Substitutions in a minibinder against a Pseudomonas DUF3077 protein

The target is a DUF3077 domain-containing protein from an unclassified Pseudomonas.

Target sequence: MFCVADDVGTEEALTNASEILSSALQTAYQCAEDPDSRQSPVIMALAQLIENAQALVDSVLERAFPTAG

Starting binder sequence: SMEEMIRALKALIEQIVPFVKNMLKDAGGFSARQLKYIAKMLEEILKLRKLINKLDGGDDEDDEEVVEEIRALVRRVKKLAREKEAKDRAAQQN

The predicted pose of the binder on its target:
């Protein structure tokens, strides 16, 4: 019996969340590198919030779906 | 736990929304390109919030209000970006 396990769907969802956050971070870094550097500090502060979210997702991925060490 | 992560992620997204709104008080200080990047970042945050709502069961009215708030913010930033682009094009033609 094949398993469309909630664990597989959950791991996929969390992996997608991590990828979404990585994309947002790269976009923020590109935005901060625009020639108008006056806005870079506030954009980097936004990036810090996104990094915190990614750290949370990655921590749960590791705890809920650990890889053999 | 998953529940703790969901709560914490929702809280972080709720910080991001007013943070971006505050940035937009000085929207004229951003280029059209920067505004497009901000819109793209917000679209990613919208995807994230929808994914979190789905993990959390997906039927909380407060969660849907946040999704709509982010969606409205995306539309507002895209409008600002288009307006900035149009202004820049008009200046180049003169």
């Amino acid at each position: 019996m094949f398993c469309v396990a909630d664990d597989v769907g959950t791991e996929e969802a969390l992996t997608n969340a991590s990828e979404i956050l990585s994309s947002a971070l790269q976009t923020a870094y590109q935005c901060a590198e625009d020639p108008d550097s006056r806005q870079s500090p506030v954009i980097m502060a936004l990036a810090q919030l996104i990094e915190n979210a990614q750290a949370l997702v990655d921590s749960v991925l590791e705890r809920a779906f650990p890889t053999a060490g | 736990s998953m529940e703790e992560m969901i709560r914490a992620l929702k809280a972080l997204i709720e910080q991001i929304v007013p943070f971006v709104k505050n940035m937009l008080k000085d929207a004229g200080g951003f280029s059209a390109r920067q505004l497009k990047y901000i819109a793209k970042m917000l679209e990613e945050i919208l995807k994230l919030r929808k994914l979190i709502n789905k993990l959390d069961g997906g039927d909380d009215e407060d969660d849907e209000e946040v999704v709509e708030e982010i969606r409205a913010l995306v539309r507002r930033v895209k409008k600002l970006a288009r307006e900035k682009e149009a202004k820049d094009r008009a200046a180049q033609q003169n």

However plausible they seem, all structures and binding effects described here are computed, not measured.

The first candidate combines I16L, R33M, I45R and L48V, which strongly disfavor predicted binding relative to the template, the best design so far. In the template, binder Ile16 rests against target Leu46 and Leu49, and binder Leu48 against target Ala17 and Leu21. Binder Ile45 only grazes target Ile50, and Arg33 has no steady partner. The candidate cannot be placed reliably on the target, so its contacts are unknown. Bringing a charge near Ile50 may be costly, but no substitution can be singled out.

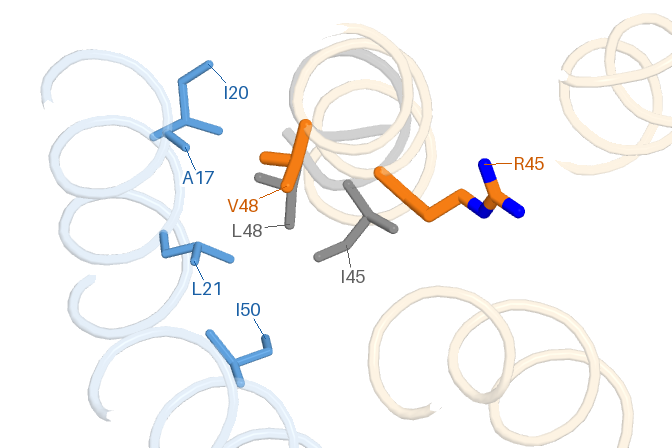
L48V and I45R are shown near target Ala17, Ile20, Leu21 and Ile50, with old side chains gray, new ones orange and target residues blue. These views use one predicted model apiece and draw its polar contacts as dashes; a bond that most other predictions lack is treated as absent in the text.

The E44M variant is compared with the template, and its predicted binding is equivalent. In the binder's second helix, methionine touches target Ser23 and Ala24 just as glutamate does. The charge appears unnecessary here, yet a hydrophobic replacement adds nothing, and Glu44 stays.

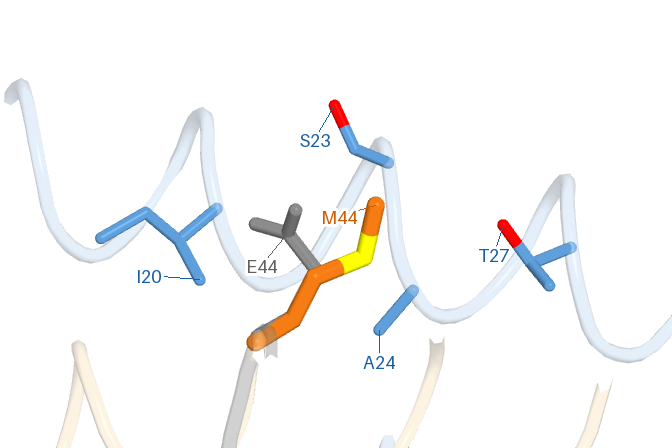
E44M is shown with target Ile20, Ser23, Ala24 and Thr27.

With A8E, the modelled interaction is undisturbed. Both alanine and glutamate at this position in the binder's first helix meet target Leu56. The longer side chain may be tolerated because its charged tip can point toward water. The template is unchanged.

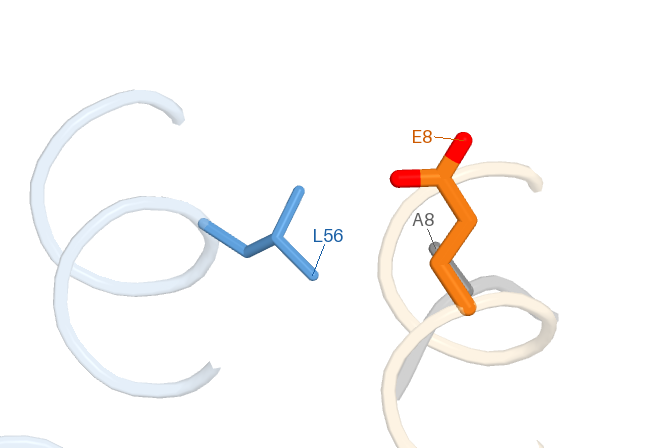
A8E is shown beside target Leu56.

Given S1A, L12D, F19L and K40R, predicted binding drops. Binder position 12 trades target Asn52 and Ala53 for Leu49, putting a charge beside a hydrophobic side chain. Leucine at binder position 19 keeps target Ala45 and Leu46 but lacks the phenylalanine's reach to Val42 and Leu49, and binder Val20 also loses Leu46. Binder position 40 still meets target Thr27, while position 1 has little contact to lose. Poorer packing along the first helix is the likely cause, and the candidate is set aside.

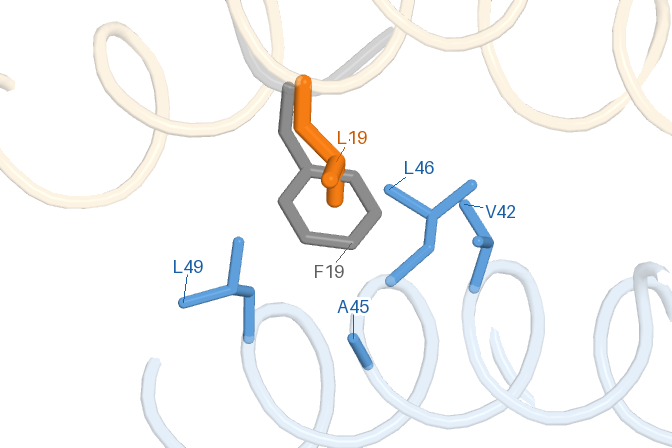
F19L is shown with target Val42, Ala45, Leu46 and Leu49.

After L12F, the complex is expected to hold about as well as before. The binder's leucine touches target Asn52 and Ala53, whereas the ring reaches Leu21, Leu49, Ile50 and Ala53. There seems to be room for a larger hydrophobic group, but wider contact brings no clear benefit, so Leu12 remains.

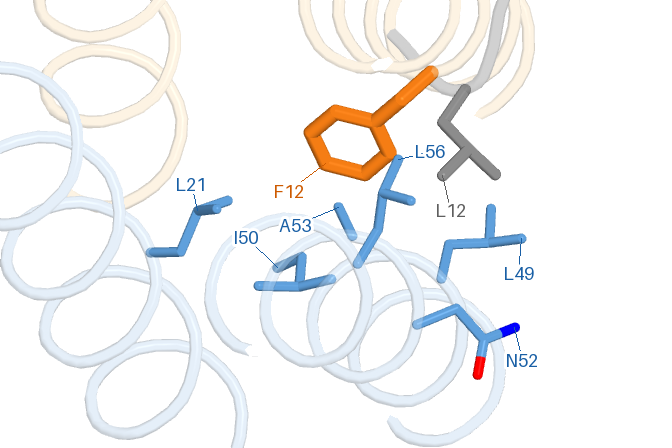
L12F is shown among target Leu21, Leu49, Ile50, Asn52, Ala53 and Leu56.

Together, L12A, I16P, F19E and R33H strongly disfavor binding in the prediction, and no dependable complex emerges. The binder's original Leu12, Ile16 and Phe19 cover a largely hydrophobic stretch from target Val42 to Ala53. Alanine removes bulk, proline interrupts helical hydrogen bonding, and glutamate is costly to bury. Any of these could contribute, and the template stands.

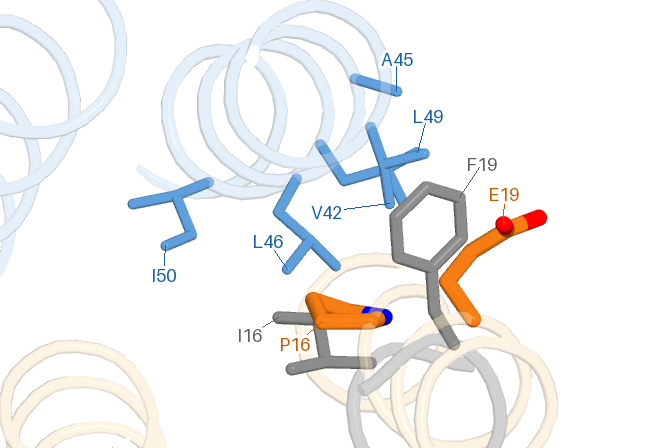
F19E and I16P are shown near target Val42, Ala45, Leu46, Leu49 and Ile50.

The F30L variant is judged against the template, and its predicted binding is worse. From a binder loop, Phe30 lies against target Gln39 and Ile43, but leucine retains only Gln39. Binder Leu12, Ile16 and Phe19 also shed contacts, while binder Met5 gains some and the Gly29 backbone forms a hydrogen bond to target Ser37. The ring's reach to Ile43 may help seat the binder, and Phe30 is kept.

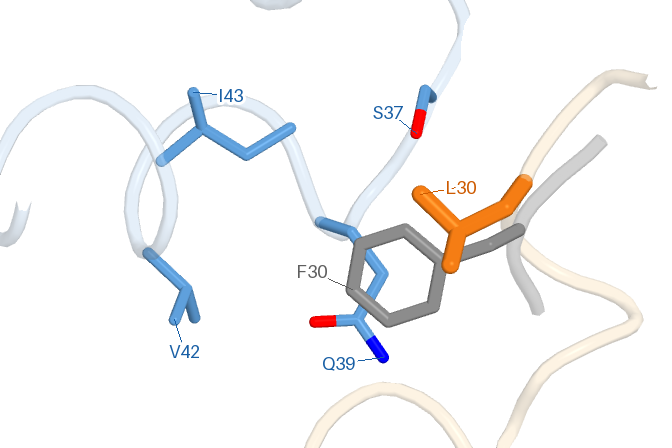
F30L is shown with target Ser37, Gln39, Val42 and Ile43.

Due to M41I, the modelled interaction is reinforced. Methionine in the binder's second helix touches target Thr27, Ala28, Cys31 and Leu46. Isoleucine keeps all but Cys31, and binder Glu44 loses target Ser23, so the contacts alone do not explain the gain. A stiffer, branched hydrophobic side chain may fit better or give up less freedom on binding. This candidate becomes the template.

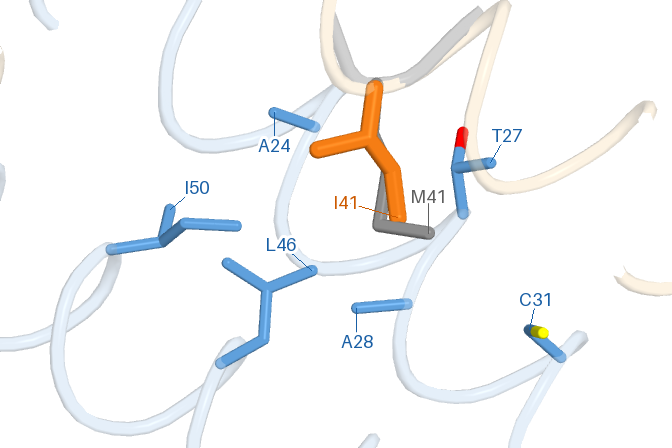
M41I is shown among target Ala24, Thr27, Ala28, Cys31, Leu46 and Ile50.

With L12V, F19L, Y37L and I41N, expected binding falls. Binder Asn41 donates a hydrogen bond to the backbone of target Ala24 and keeps Thr27, but gives up Ala28 and Leu46. Binder Val12 exchanges target Asn52 and Ala53 for Leu49, which position 19 loses, while Leu37 preserves the tyrosine's contacts. Polar gains, including a bond from binder Gln34 to the backbone of target Cys31, apparently fail to repay the lost packing. None of these substitutions is adopted.

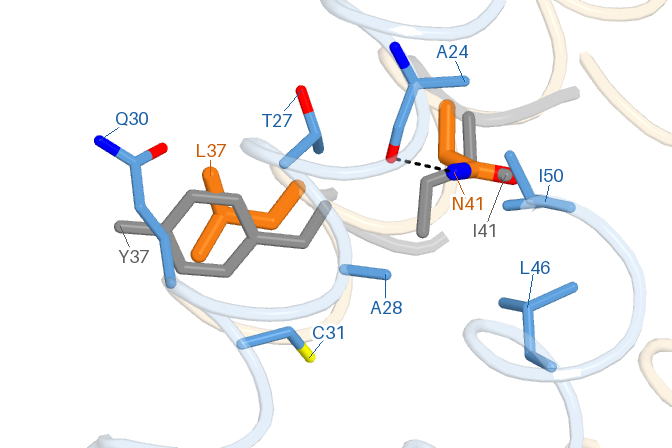
I41N and Y37L are shown with target Ala24, Thr27, Ala28, Gln30, Cys31, Leu46 and Ile50.

Following S31T, the predicted complex stays as stable as before. Serine and threonine in this binder loop both merely brush target Asp34, so the extra methyl group probably has little to act on. Ser31 remains.

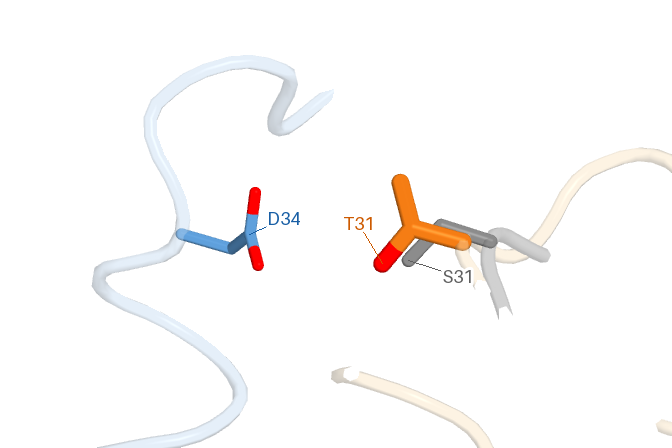
S31T is shown near target Asp34.

The combination of A8Q, Y37L, L55E and D56F favors predicted binding. Binder Asp56 has no steady partner, but phenylalanine there covers target Thr10, Ala13 and Leu14. Next door, binder Glu55 keeps Ala13 and lets go of Thr10. Binder Gln8 meets target Leu56 more fully than alanine, Leu37 retains target Thr27, Gln30 and Cys31, and binder Lys47 picks up target Ile20. The new aromatic packing is an appealing explanation, though it is not tested alone. All four substitutions enter the template.

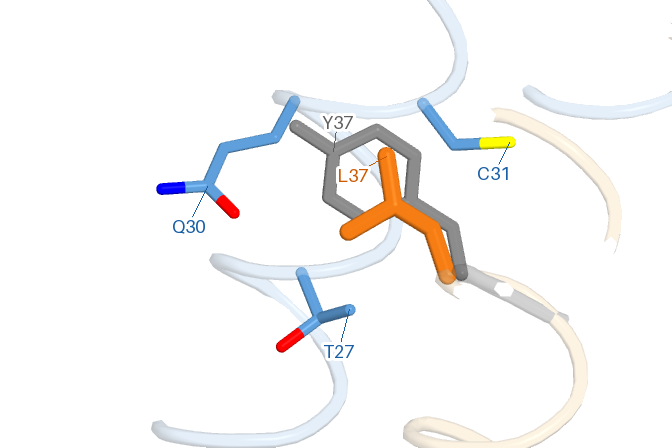
Y37L is shown against target Thr27, Gln30 and Cys31.

S31T is assessed on this updated template, and its computed binding is equivalent. Neither side chain now holds a steady contact with the target, which suggests a peripheral position. Serine stays.

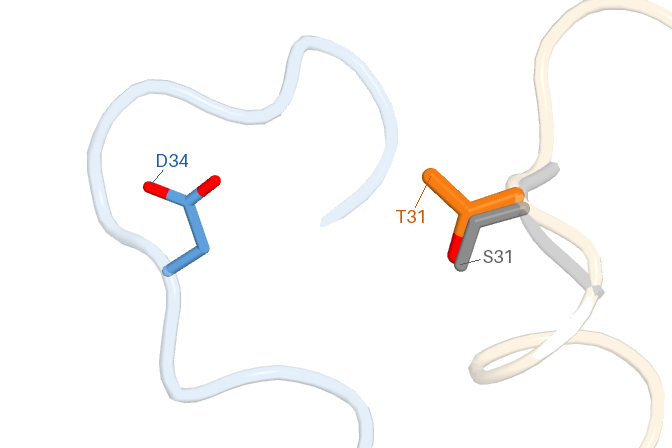
S31T is shown in the updated template near target Asp34.

Under L37Y, I41M, E44Q and F56D, the modelled interaction is severely undermined. Binder positions 37 and 41 keep their partners and Gln44 adds target Ser23, but Asp56 abandons target Thr10, Ala13 and Leu14, and binder Lys40 loses target Thr27. The result fits a role for Phe56, although the candidate also undoes the helpful M41I. The template is retained.

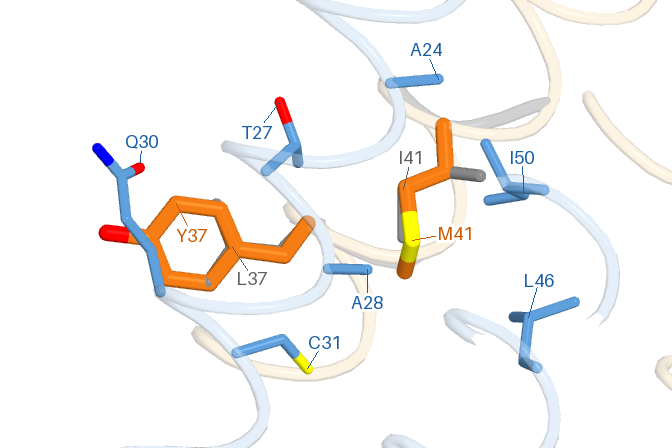
I41M and L37Y are shown with target Ala24, Thr27, Ala28, Gln30, Cys31, Leu46 and Ile50.

Given F30W, I38A, L48F and E55L, predicted binding declines. Binder Trp30 adds target Val42, Phe48 adds target Val57, and Leu55 adds target Thr10 and Leu14. However, binder Ala38 loses the isoleucine's contact with target Cys31, binder Phe56 loses Thr10, and binder Met2 and Met5 change partners. The added bulk may shift the binder out of its better fit, or the smaller residue at 38 may leave a gap. The candidate is not carried forward.

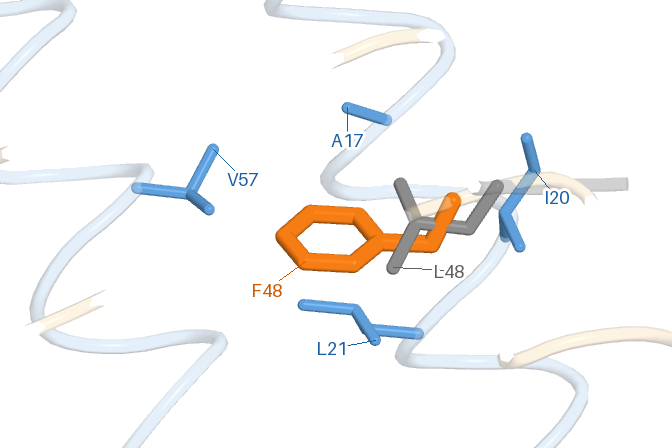
L48F is shown with target Ala17, Ile20, Leu21 and Val57.

Owing to F30E, K47R, E55V and F56L, the predicted complex weakens greatly. Binder Glu30 keeps target Gln39 but loses Ile43, and binder Leu56 makes none of the phenylalanine's contacts. Binder Arg47 only skims target Ile20, while Val55 still meets target Ala13. A hydrogen bond appears between binder Glu44 and target Ser23, but probably cannot offset the loss of both rings. The template stands.

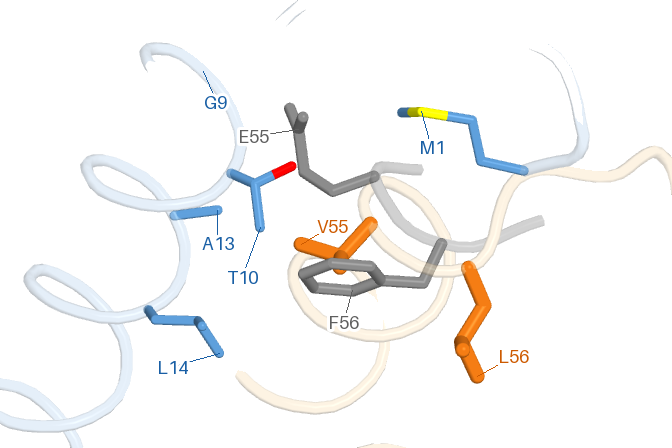
F56L and E55V are shown near target Met1, Gly9, Thr10, Ala13 and Leu14.

I16L, in the binder's first helix, has a neutral influence on predicted binding. Leucine keeps target Leu49 and loses Leu46, which other binder residues cover in the template. This suggests that I16L alone does not account for the first candidate's large drop. Ile16 stays.

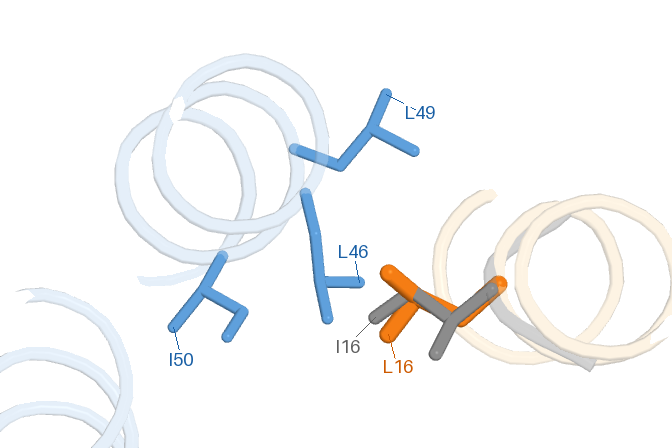
I16L is shown with target Leu46, Leu49 and Ile50.

The L12I variant is weighed against the template, and its predicted binding is comparable. The binder's isoleucine keeps target Asn52 and Ala53 and exchanges Leu56 for Leu49. As with phenylalanine, a sizeable hydrophobic side chain seems to suffice, and Leu12 is retained.

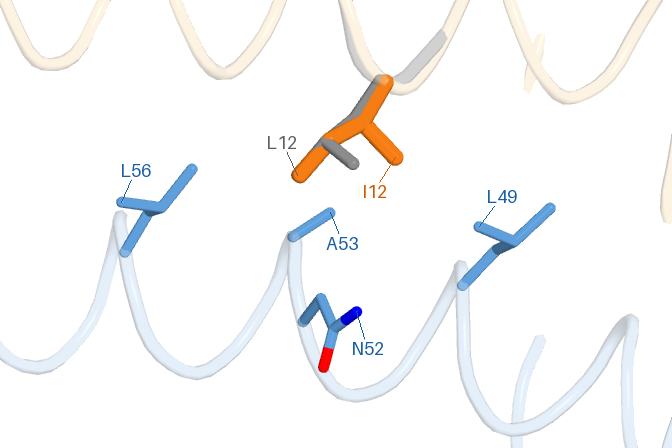
L12I is shown with target Leu49, Asn52, Ala53 and Leu56.

The best design carries A8Q, Y37L, M41I, L55E and D56F. Its interface is modelled with confidence, and it is predicted to bind far better than the starting binder.

Final binder sequence: SMEEMIRQLKALIEQIVPFVKNMLKDAGGFSARQLKLIAKILEEILKLRKLINKEFGGDDEDDEEVVEEIRALVRRVKKLAREKEAKDRAAQQN

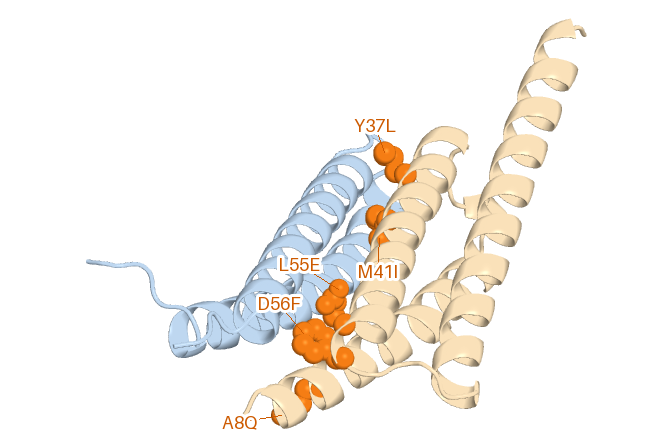
The final complex is shown with the target pale blue, the binder pale orange and the side chains that differ from the start as orange spheres.

For this target, the predictions favor mostly hydrophobic packing from two binder helices and a loop. Along the first helix, binder Met2, Met5, Leu9, Leu12, Ile16, Phe19, Val20 and Met23 cover the target's surface from Val42 to Val60. Position 12 accepts leucine, isoleucine or phenylalanine, and position 16 accepts isoleucine or leucine. In the loop, phenylalanine is preferred to leucine at position 30, facing target Gln39 and Ile43.

In the second helix, the clearest preference is for isoleucine over methionine at binder position 41, against target Thr27, Ala28 and Leu46. Binder Leu37, Ile38, Leu48 and Leu51 extend the packing. Phenylalanine at position 56, over target Thr10, Ala13 and Leu14, also appears favored, though that evidence comes from combined substitutions. Binder positions 8, 31 and 44 tolerate the alternatives tried singly.

The combined candidates argue against placing charged or polar groups at binder positions 12, 19, 30 and 41, putting proline in the first helix, or removing the rings at 19 and 56. Extra bulk or an additional hydrogen bond does not by itself ensure better predicted binding.